Mutating a minibinder against a DUF5071 domain-containing protein

A helical tryptophan, its broad aromatic ring flanked by a leucine and a histidine, marks the binding site on this target, a DUF5071 domain-containing protein from Alphaproteobacteria. Every structure and binding effect described here is computed rather than measured.

Target sequence: MTQEAVSRLCRIVPVLSDQLGPAQLDAAVRLLDALVHPLSSDDIRALMRLLPREGDLAHGLNWTILHAIEASPDWPLWDTLEDRESERVRIFLVRLANDGCHPPWERGEG

Starting binder, 76 residues: MSVLELIERAARRLAEEDPENRELLEALVSVIRRERDGNRAIYEVSPRLPALVLFRIVERAKRDGGVESSSVMAYL

Computed backbone of the complex, before any changes:
């Protein structure tokens, strides 16, 4: 079950980007400020889909989402991090590695 | 100049311009300077900064050193 703020955010912006209009940006900021922490696994999965795929910072909102995800006790969700062709996945993996966390498939499971 | 050095420079300059976020920006500079023990201390400070401030750090780092946004995102 995803929380209301996450569901609403996904509805108004299918993907966050630097090209959001001012009204969309304002709505996204308000919904991100309304997030209830810690995020559930369902919240994490939904928010990861909103992250830009390449080079786009979404006016900095990508960090709001990254930080909220990483603060959850359910993180890391390794099954969300299998597609290394995704820039967002690679960023999470580098950040996890910098924090000393490595995926199970690198530790001999795969 | 490394990505971390570019982030440190940007944070120092923004601290001079943004009194509301000065304390956190100075904390970020401080942990970057001590980060030789790992990146964990940076990840304890960066989430406390407003997203717009983090975005401005990237803009300055890209301008000053030509680095990619994703390289900066790996540290903040």
């Amino acid at each position: 079950m995803t929380q209301e703020a996450v569901s609403r955010l996904c509805r108004i912006v299918p993907v966050l980007s630097d090209q959001l209009g001012p009204a969309q940006l304002d709505a996204a900021v308000r919904l991100l400020d309304a997030l209830v922490h810690p995020l559930s696994s369902d919240d994490i999965r939904a928010l990861m889909r909103l992250l830009p795929r390449e080079g786009d910072l979404a006016h900095g909102l990508n960090w709001t989402i990254l930080h909220a995800i990483e603060a959850s006790p359910d993180w890391p969700l390794w099954d969300t991090l299998e597609d290394r062709e995704s820039e967002r996945v690679r960023i999470f993996l580098v950040r996890l590695a910098n924090d000393g966390c490595h995926p199970p498939w690198e530790r001999g499971e795969g | 100049m490394s990505v971390l050095e570019l982030i440190e420079r940007a944070a120092r300059r923004l601290a001079e311009e943004d009194p509301e976020n000065r304390e956190l920006l100075e904390a970020l500079v401080s942990v970057i300077r001590r980060e030789r023990d790992g990146n964990r201390a940076i990840y304890e400070v960066s989430p406390r900064l407003p997203a717009l401030v983090l975005f401005r750090i990237v803009e300055r780092a890209k301008r000053d050193g030509g680095v990619e946004s994703s390289s900066v995102m790996a540290y903040l």

The binder starts with Leu54, Val58, Met73 and Leu76 against that tryptophan, target Trp63, while its third helix meets the more polar target residues His67, Arg95, Asn98 and Asp99. All mutations are in the binder. Each variant is made from, and compared with, the baseline, meaning the best design so far.

Do L54R and L76H together damage the interface?

Result: Yes, binding likely suffers greatly. Both leucines lie against target Trp63 in the baseline, and the variant cannot be placed reliably on the target. Polar replacements may strip the ring of its nonpolar cover, though neither mutation is tested alone.

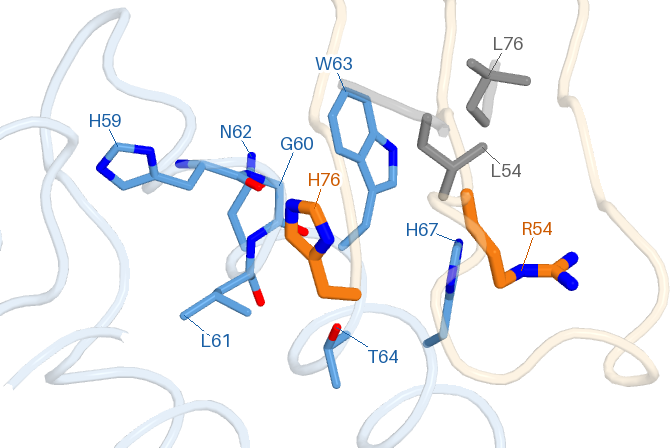
L54R and L76H are overlaid on the baseline pose near target Trp63 and His67, with old side chains gray, new ones orange and target residues blue. These views use one predicted model apiece and draw its polar contacts as dashes; the text goes by what most predictions agree on, which may be fewer bonds.

Is the variant with R40E and P47E a stronger binder than the baseline?

Result: No, it is predicted to be weaker. In the binder's third helix, Arg40 forms a salt bridge and a hydrogen bond with target Asp99, whereas Glu40 hardly reaches it, plausibly because the two acids repel. Glu47 keeps the proline's contact with target His67.

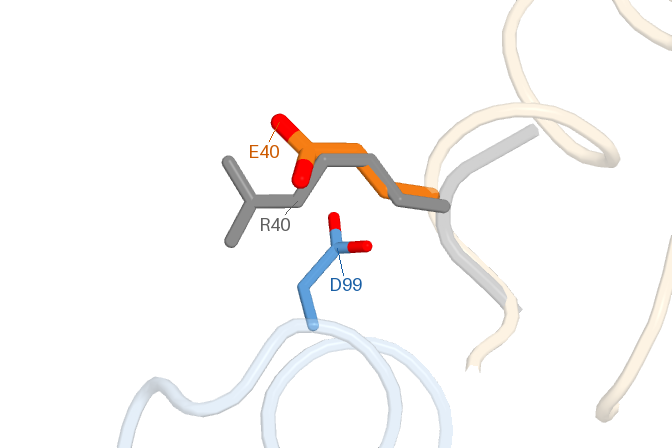
R40E is shown beside target Asp99.

Could you tell me whether P47K with S70A loses or gains affinity?

Result: It gains predicted affinity and becomes the baseline. Lys47 still meets target His67, and Ala70, in the fifth helix, rests on target Ile91, a nonpolar partner that may suit alanine better than serine. Binder Tyr43 also moves its hydrogen bond from target Asn98 to Glu70. Either mutation could be responsible.

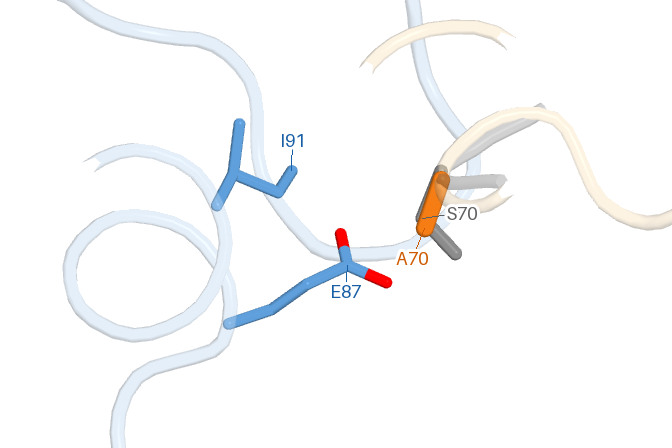
S70A is shown with target Glu87 and Ile91.

Would Y43W with A51N harm the interface?

Result: Yes, binding likely suffers. Trp43 gives up the tyrosine's hydrogen bond to target Glu70 and lies against target Arg95 and Asp99. Asn51, in the fourth helix, adds hydrogen bonds to target Thr64 and the Gly60 backbone, but binder Phe55 loses touch with target His59 and Gly60. The larger residue at 51 may nudge that loop away.

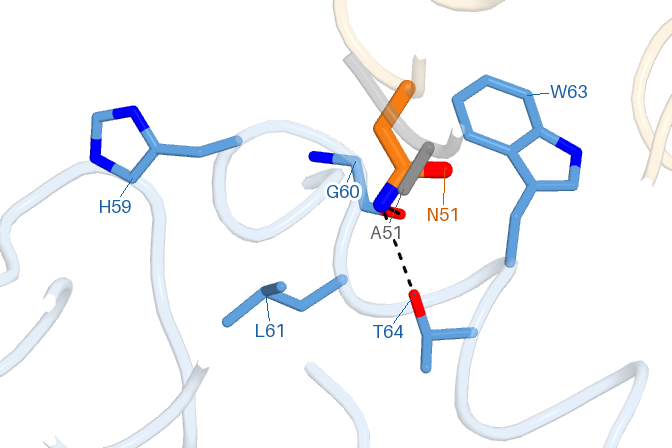
A51N is shown with target Gly60, Thr64 and their neighbors.

Does A74M make a stronger binder than the baseline?

Result: No, the two are predicted to be about equivalent, so the baseline stays. Ala74 makes a backbone hydrogen bond to target Asn98, while Met74 instead leans on target Ile91 and Val94. Binder Tyr43 switches from target Glu70 back to Asn98, and these exchanges may cancel out.

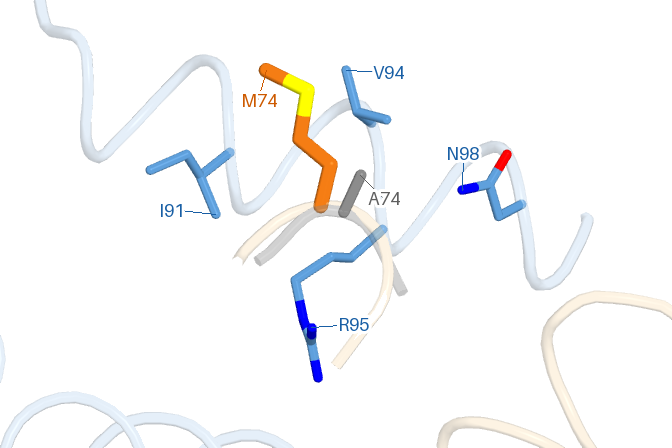
A74M is shown among target Ile91, Val94, Arg95 and Asn98.

Is affinity lost or gained with F55A and L76F?

Result: Much predicted affinity is lost, and no dependable binding arrangement emerges. Phe55 covers target Leu57, His59 and Gly60, a stretch alanine is probably too small to span. Leu76, whose backbone hydrogen bonds to target His67, gives way to a bulkier ring that may also fit poorly.

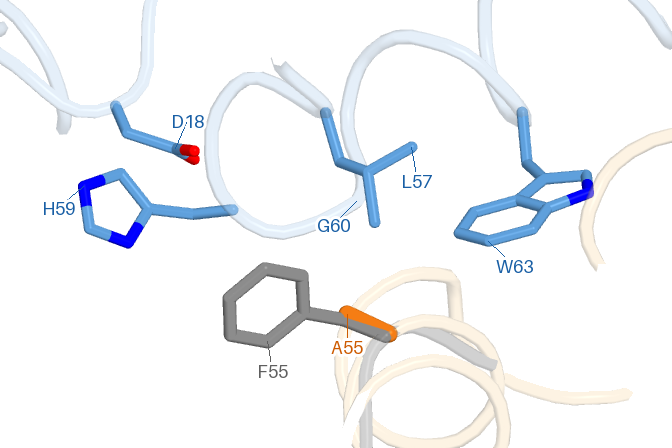
F55A is overlaid on the baseline pose near target Leu57, His59 and Gly60.

Can you tell me whether N39M with L54S damages the interface?

Result: Yes, binding likely suffers badly. Met39 still touches target Asn98 and Ser54 still touches target Trp63, so the contacts explain little. A small polar serine may shield the ring less well than leucine does.

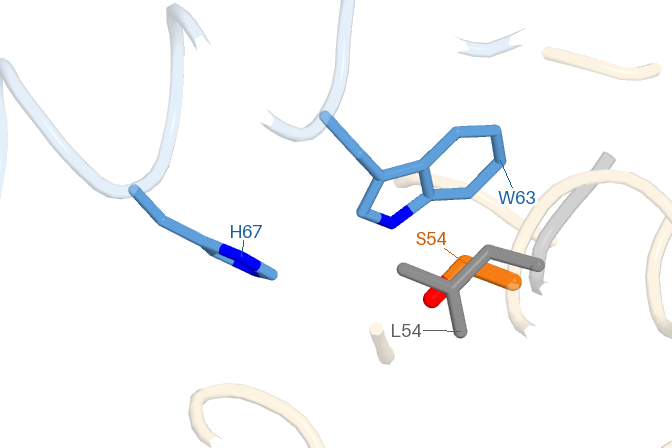
L54S is shown with target Trp63 and His67.

Does the variant carrying Y43L and L76N bind more strongly than the baseline?

Result: No, it is predicted to be far weaker, and its position on the target is uncertain. Leucine cannot reproduce the hydrogen bond from Tyr43 to target Glu70, and asparagine makes the binder's end more polar beside target His67. Either change could matter.

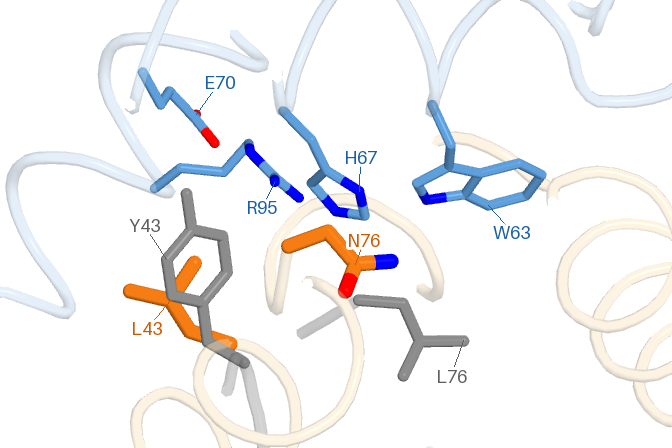
Y43L and L76N are overlaid on the baseline pose near target Trp63, His67, Glu70 and Arg95.

Does pairing A51N with L54G lose or gain affinity?

Result: Predicted affinity falls sharply, with no trustworthy model of the complex. In the baseline, Ala51 sits against target Gly60 and Leu54 against target Trp63. Glycine removes the latter side chain and may loosen the helix, while asparagine may crowd the former contact.

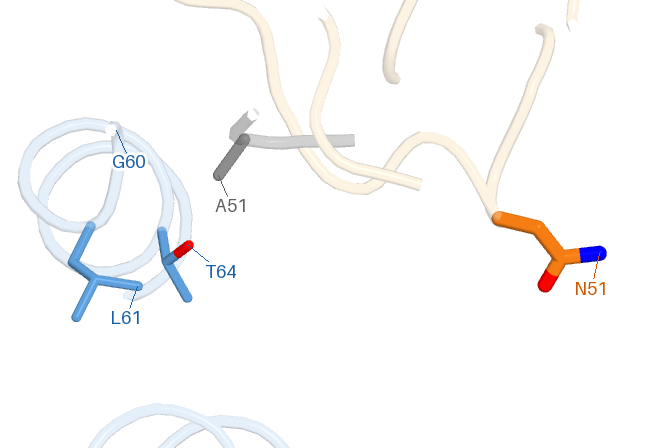
A51N is overlaid on the baseline pose near target Gly60, Leu61 and Thr64.

Do N39Y and A74V damage the interface?

Result: No, they likely benefit binding, and both enter the baseline. Tyr39 keeps the asparagine's contact with target Asn98. Val74 retains its backbone hydrogen bond to that residue and adds nonpolar contact with target Val94, while binder Leu76 returns to target Trp63. Fuller packing may explain the gain, which belongs to the pair.

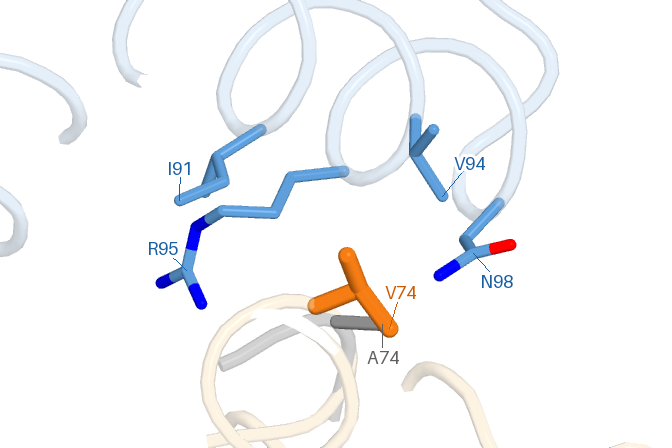
A74V is shown among target Ile91, Val94, Arg95 and Asn98.

Is the variant with L52M and L76R a stronger binder?

Result: No, it is expected to be much weaker. Arg76 loses the leucine's contacts with target Trp63 and His67 and only grazes the like-charged target Arg95. The binder shifts, and position 52, formerly just brushing target His59, now meets target Val29. Binder Tyr43, Ala51 and Phe55 all lose contacts.

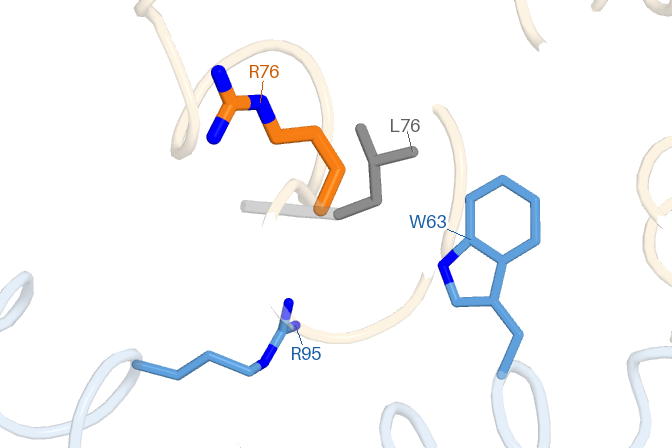
L76R is shown with target Trp63 and Arg95.

Could you say whether V58A loses or gains affinity?

Result: It gains predicted affinity and is carried forward. Val58, in the fourth helix, touches target Leu57 and Trp63, whereas alanine touches only the tryptophan. The contacts show no obvious benefit, but a smaller side chain may let the helix settle more comfortably.

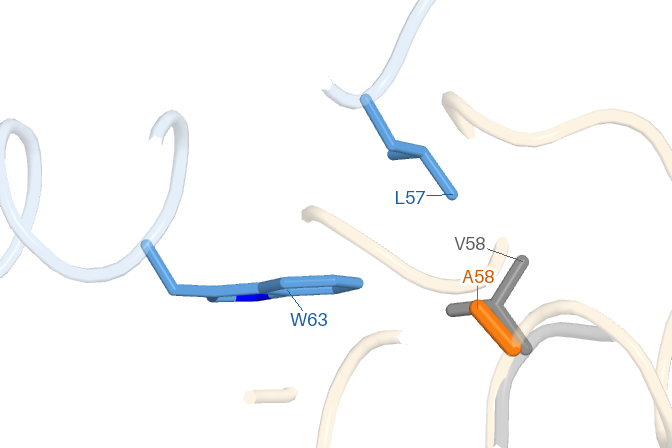
V58A is shown with target Leu57 and Trp63.

Would Y39H with A58I hurt the interface?

Result: Yes, binding likely suffers severely. His39 stays on target Asn98. Ile58 reaches target Leu57 as well as Trp63, but binder Ser69 loses its own contact with that leucine. This fits crowding at position 58, although the histidine may contribute.

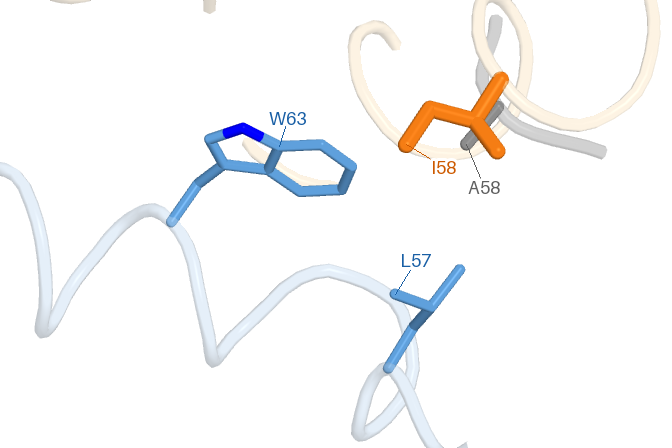
A58I is shown with target Leu57 and Trp63.

Do Y43R and L54M give a stronger binder than the baseline?

Result: No, modelled binding is about equivalent, and neither is kept. Arg43 leaves target His67 and Glu70 for a salt bridge with target Asp99 and a hydrogen bond to the backbone of target Arg95, whose positive charge may offset the benefit. Met54, nonpolar like leucine, stays against target Trp63.

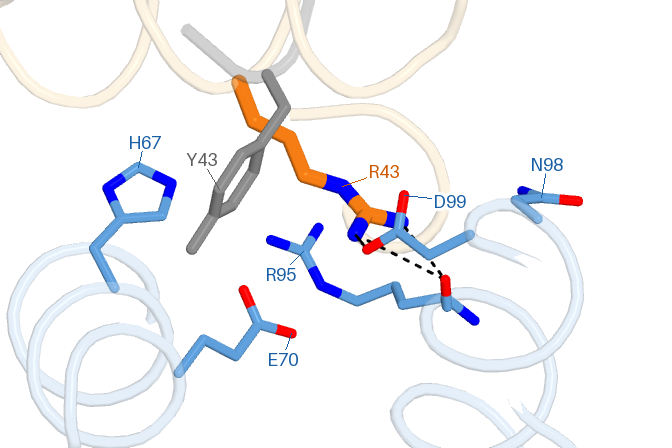
Y43R is shown with target His67, Glu70, Arg95, Asn98 and Asp99.

Does affinity fall or rise with A70V and L76K?

Result: Computed affinity falls steeply, and the variant finds no convincing placement. Ala70 fits against target Glu87 and Ile91, where valine may be too bulky. Lysine brings a charge to the spot where Leu76 covers target Trp63.

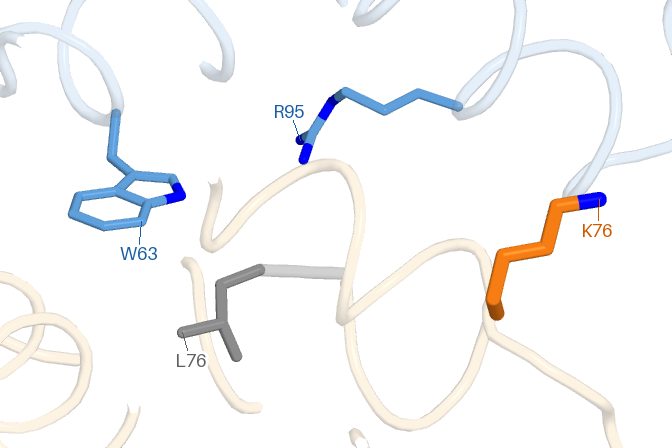
L76K is overlaid on the baseline pose near target Trp63 and Arg95.

Is the interface damaged by Y43H together with K47P?

Result: No, binding likely holds, and the baseline is unchanged. His43 rests on target Arg95 instead of His67 and Glu70, while Pro47 keeps the lysine's contact with target His67. Binder Arg40 loses its salt bridge to target Asp99, and the contacts do not explain why these losses are tolerated.

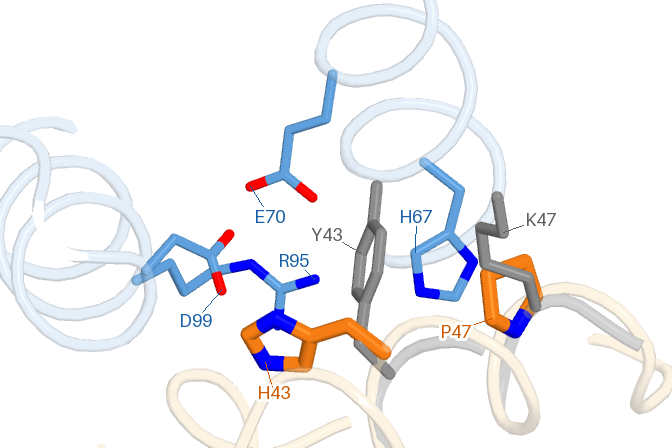
Y43H and K47P are shown with target His67, Glu70, Arg95 and Asp99.

Is the variant with L54R and F55N stronger than the baseline?

Result: No, it is predicted to be weaker. Arg54 still lies along target Trp63 and also reaches His67. Asn55 touches target His59 and Gly60 but lacks the phenylalanine's contact with target Leu57. Both polar side chains are probably poorer partners for this largely nonpolar patch.

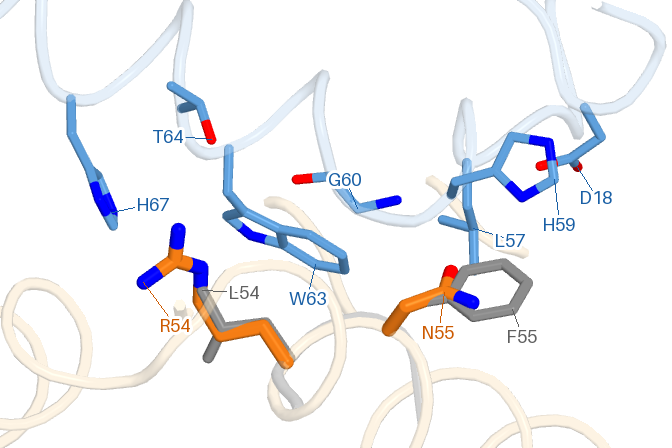
L54R and F55N are shown near target Leu57, His59, Gly60, Trp63 and His67.

Would you tell me whether A51L loses or gains affinity?

Result: It loses a great deal of predicted affinity. Leucine still meets target Gly60, but binder Tyr43 trades target Glu70 for Asn98, and binder Val74 parts from target Ile91. Glycine allows a close approach, so extra bulk opposite it probably pushes the binder out of position.

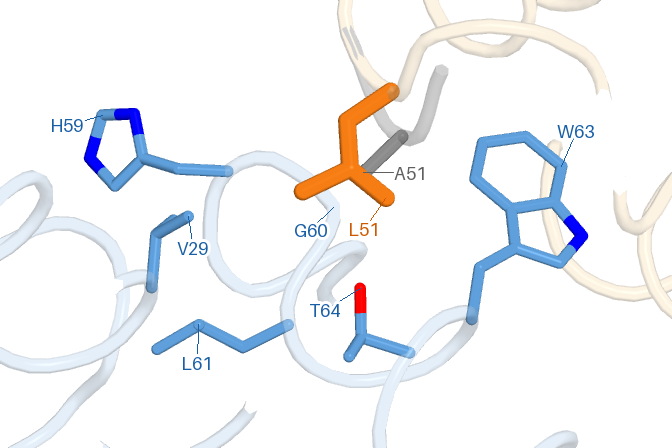
A51L is shown with target Gly60, Trp63 and nearby residues.

The best design overall is the V58A variant, which also carries N39Y, P47K, S70A and A74V. It is predicted to bind far better than the starting design, with a confidently modelled interface.

Final sequence: MSVLELIERAARRLAEEDPENRELLEALVSVIRRERDGYRAIYEVSKRLPALVLFRIAERAKRDGGVESASVMVYL

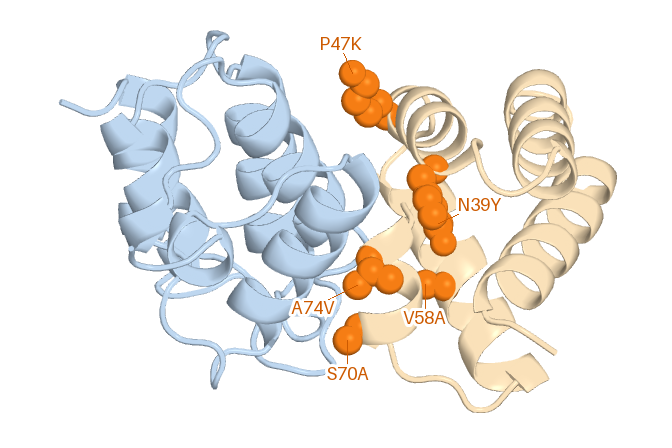
The whole final complex is shown with the target pale blue, the binder pale orange and side chains that differ from the start as orange spheres.

What does this target want from a binder? The predictions favor nonpolar cover around target Trp63 and Leu57, supplied by binder Leu54, Phe55, Val72, Met73 and Leu76. Methionine appears tolerable at 54, while 72 and 73 are untested. Every variant replacing Leu76 fares far worse, though always with a second mutation. Single mutations give the clearest evidence, favoring alanine over leucine at 51, opposite target Gly60, and over valine at 58, beside target Trp63.

Around this core, the predictions favor binder Ala70 and Val74 against target Ile91 and Val94, with Lys47 on target His67 and Tyr39 on target Asn98, although these gains come in pairs. Binder Arg40 complements target Asp99, and Tyr43 hydrogen bonds to target Glu70, with arginine or histidine at 43 also tolerated in the pairs tried. The predictions argue against bulk at 51 and 58, polar or very small residues at 54 and 55, replacing Leu76, and putting acids at both 40 and 47.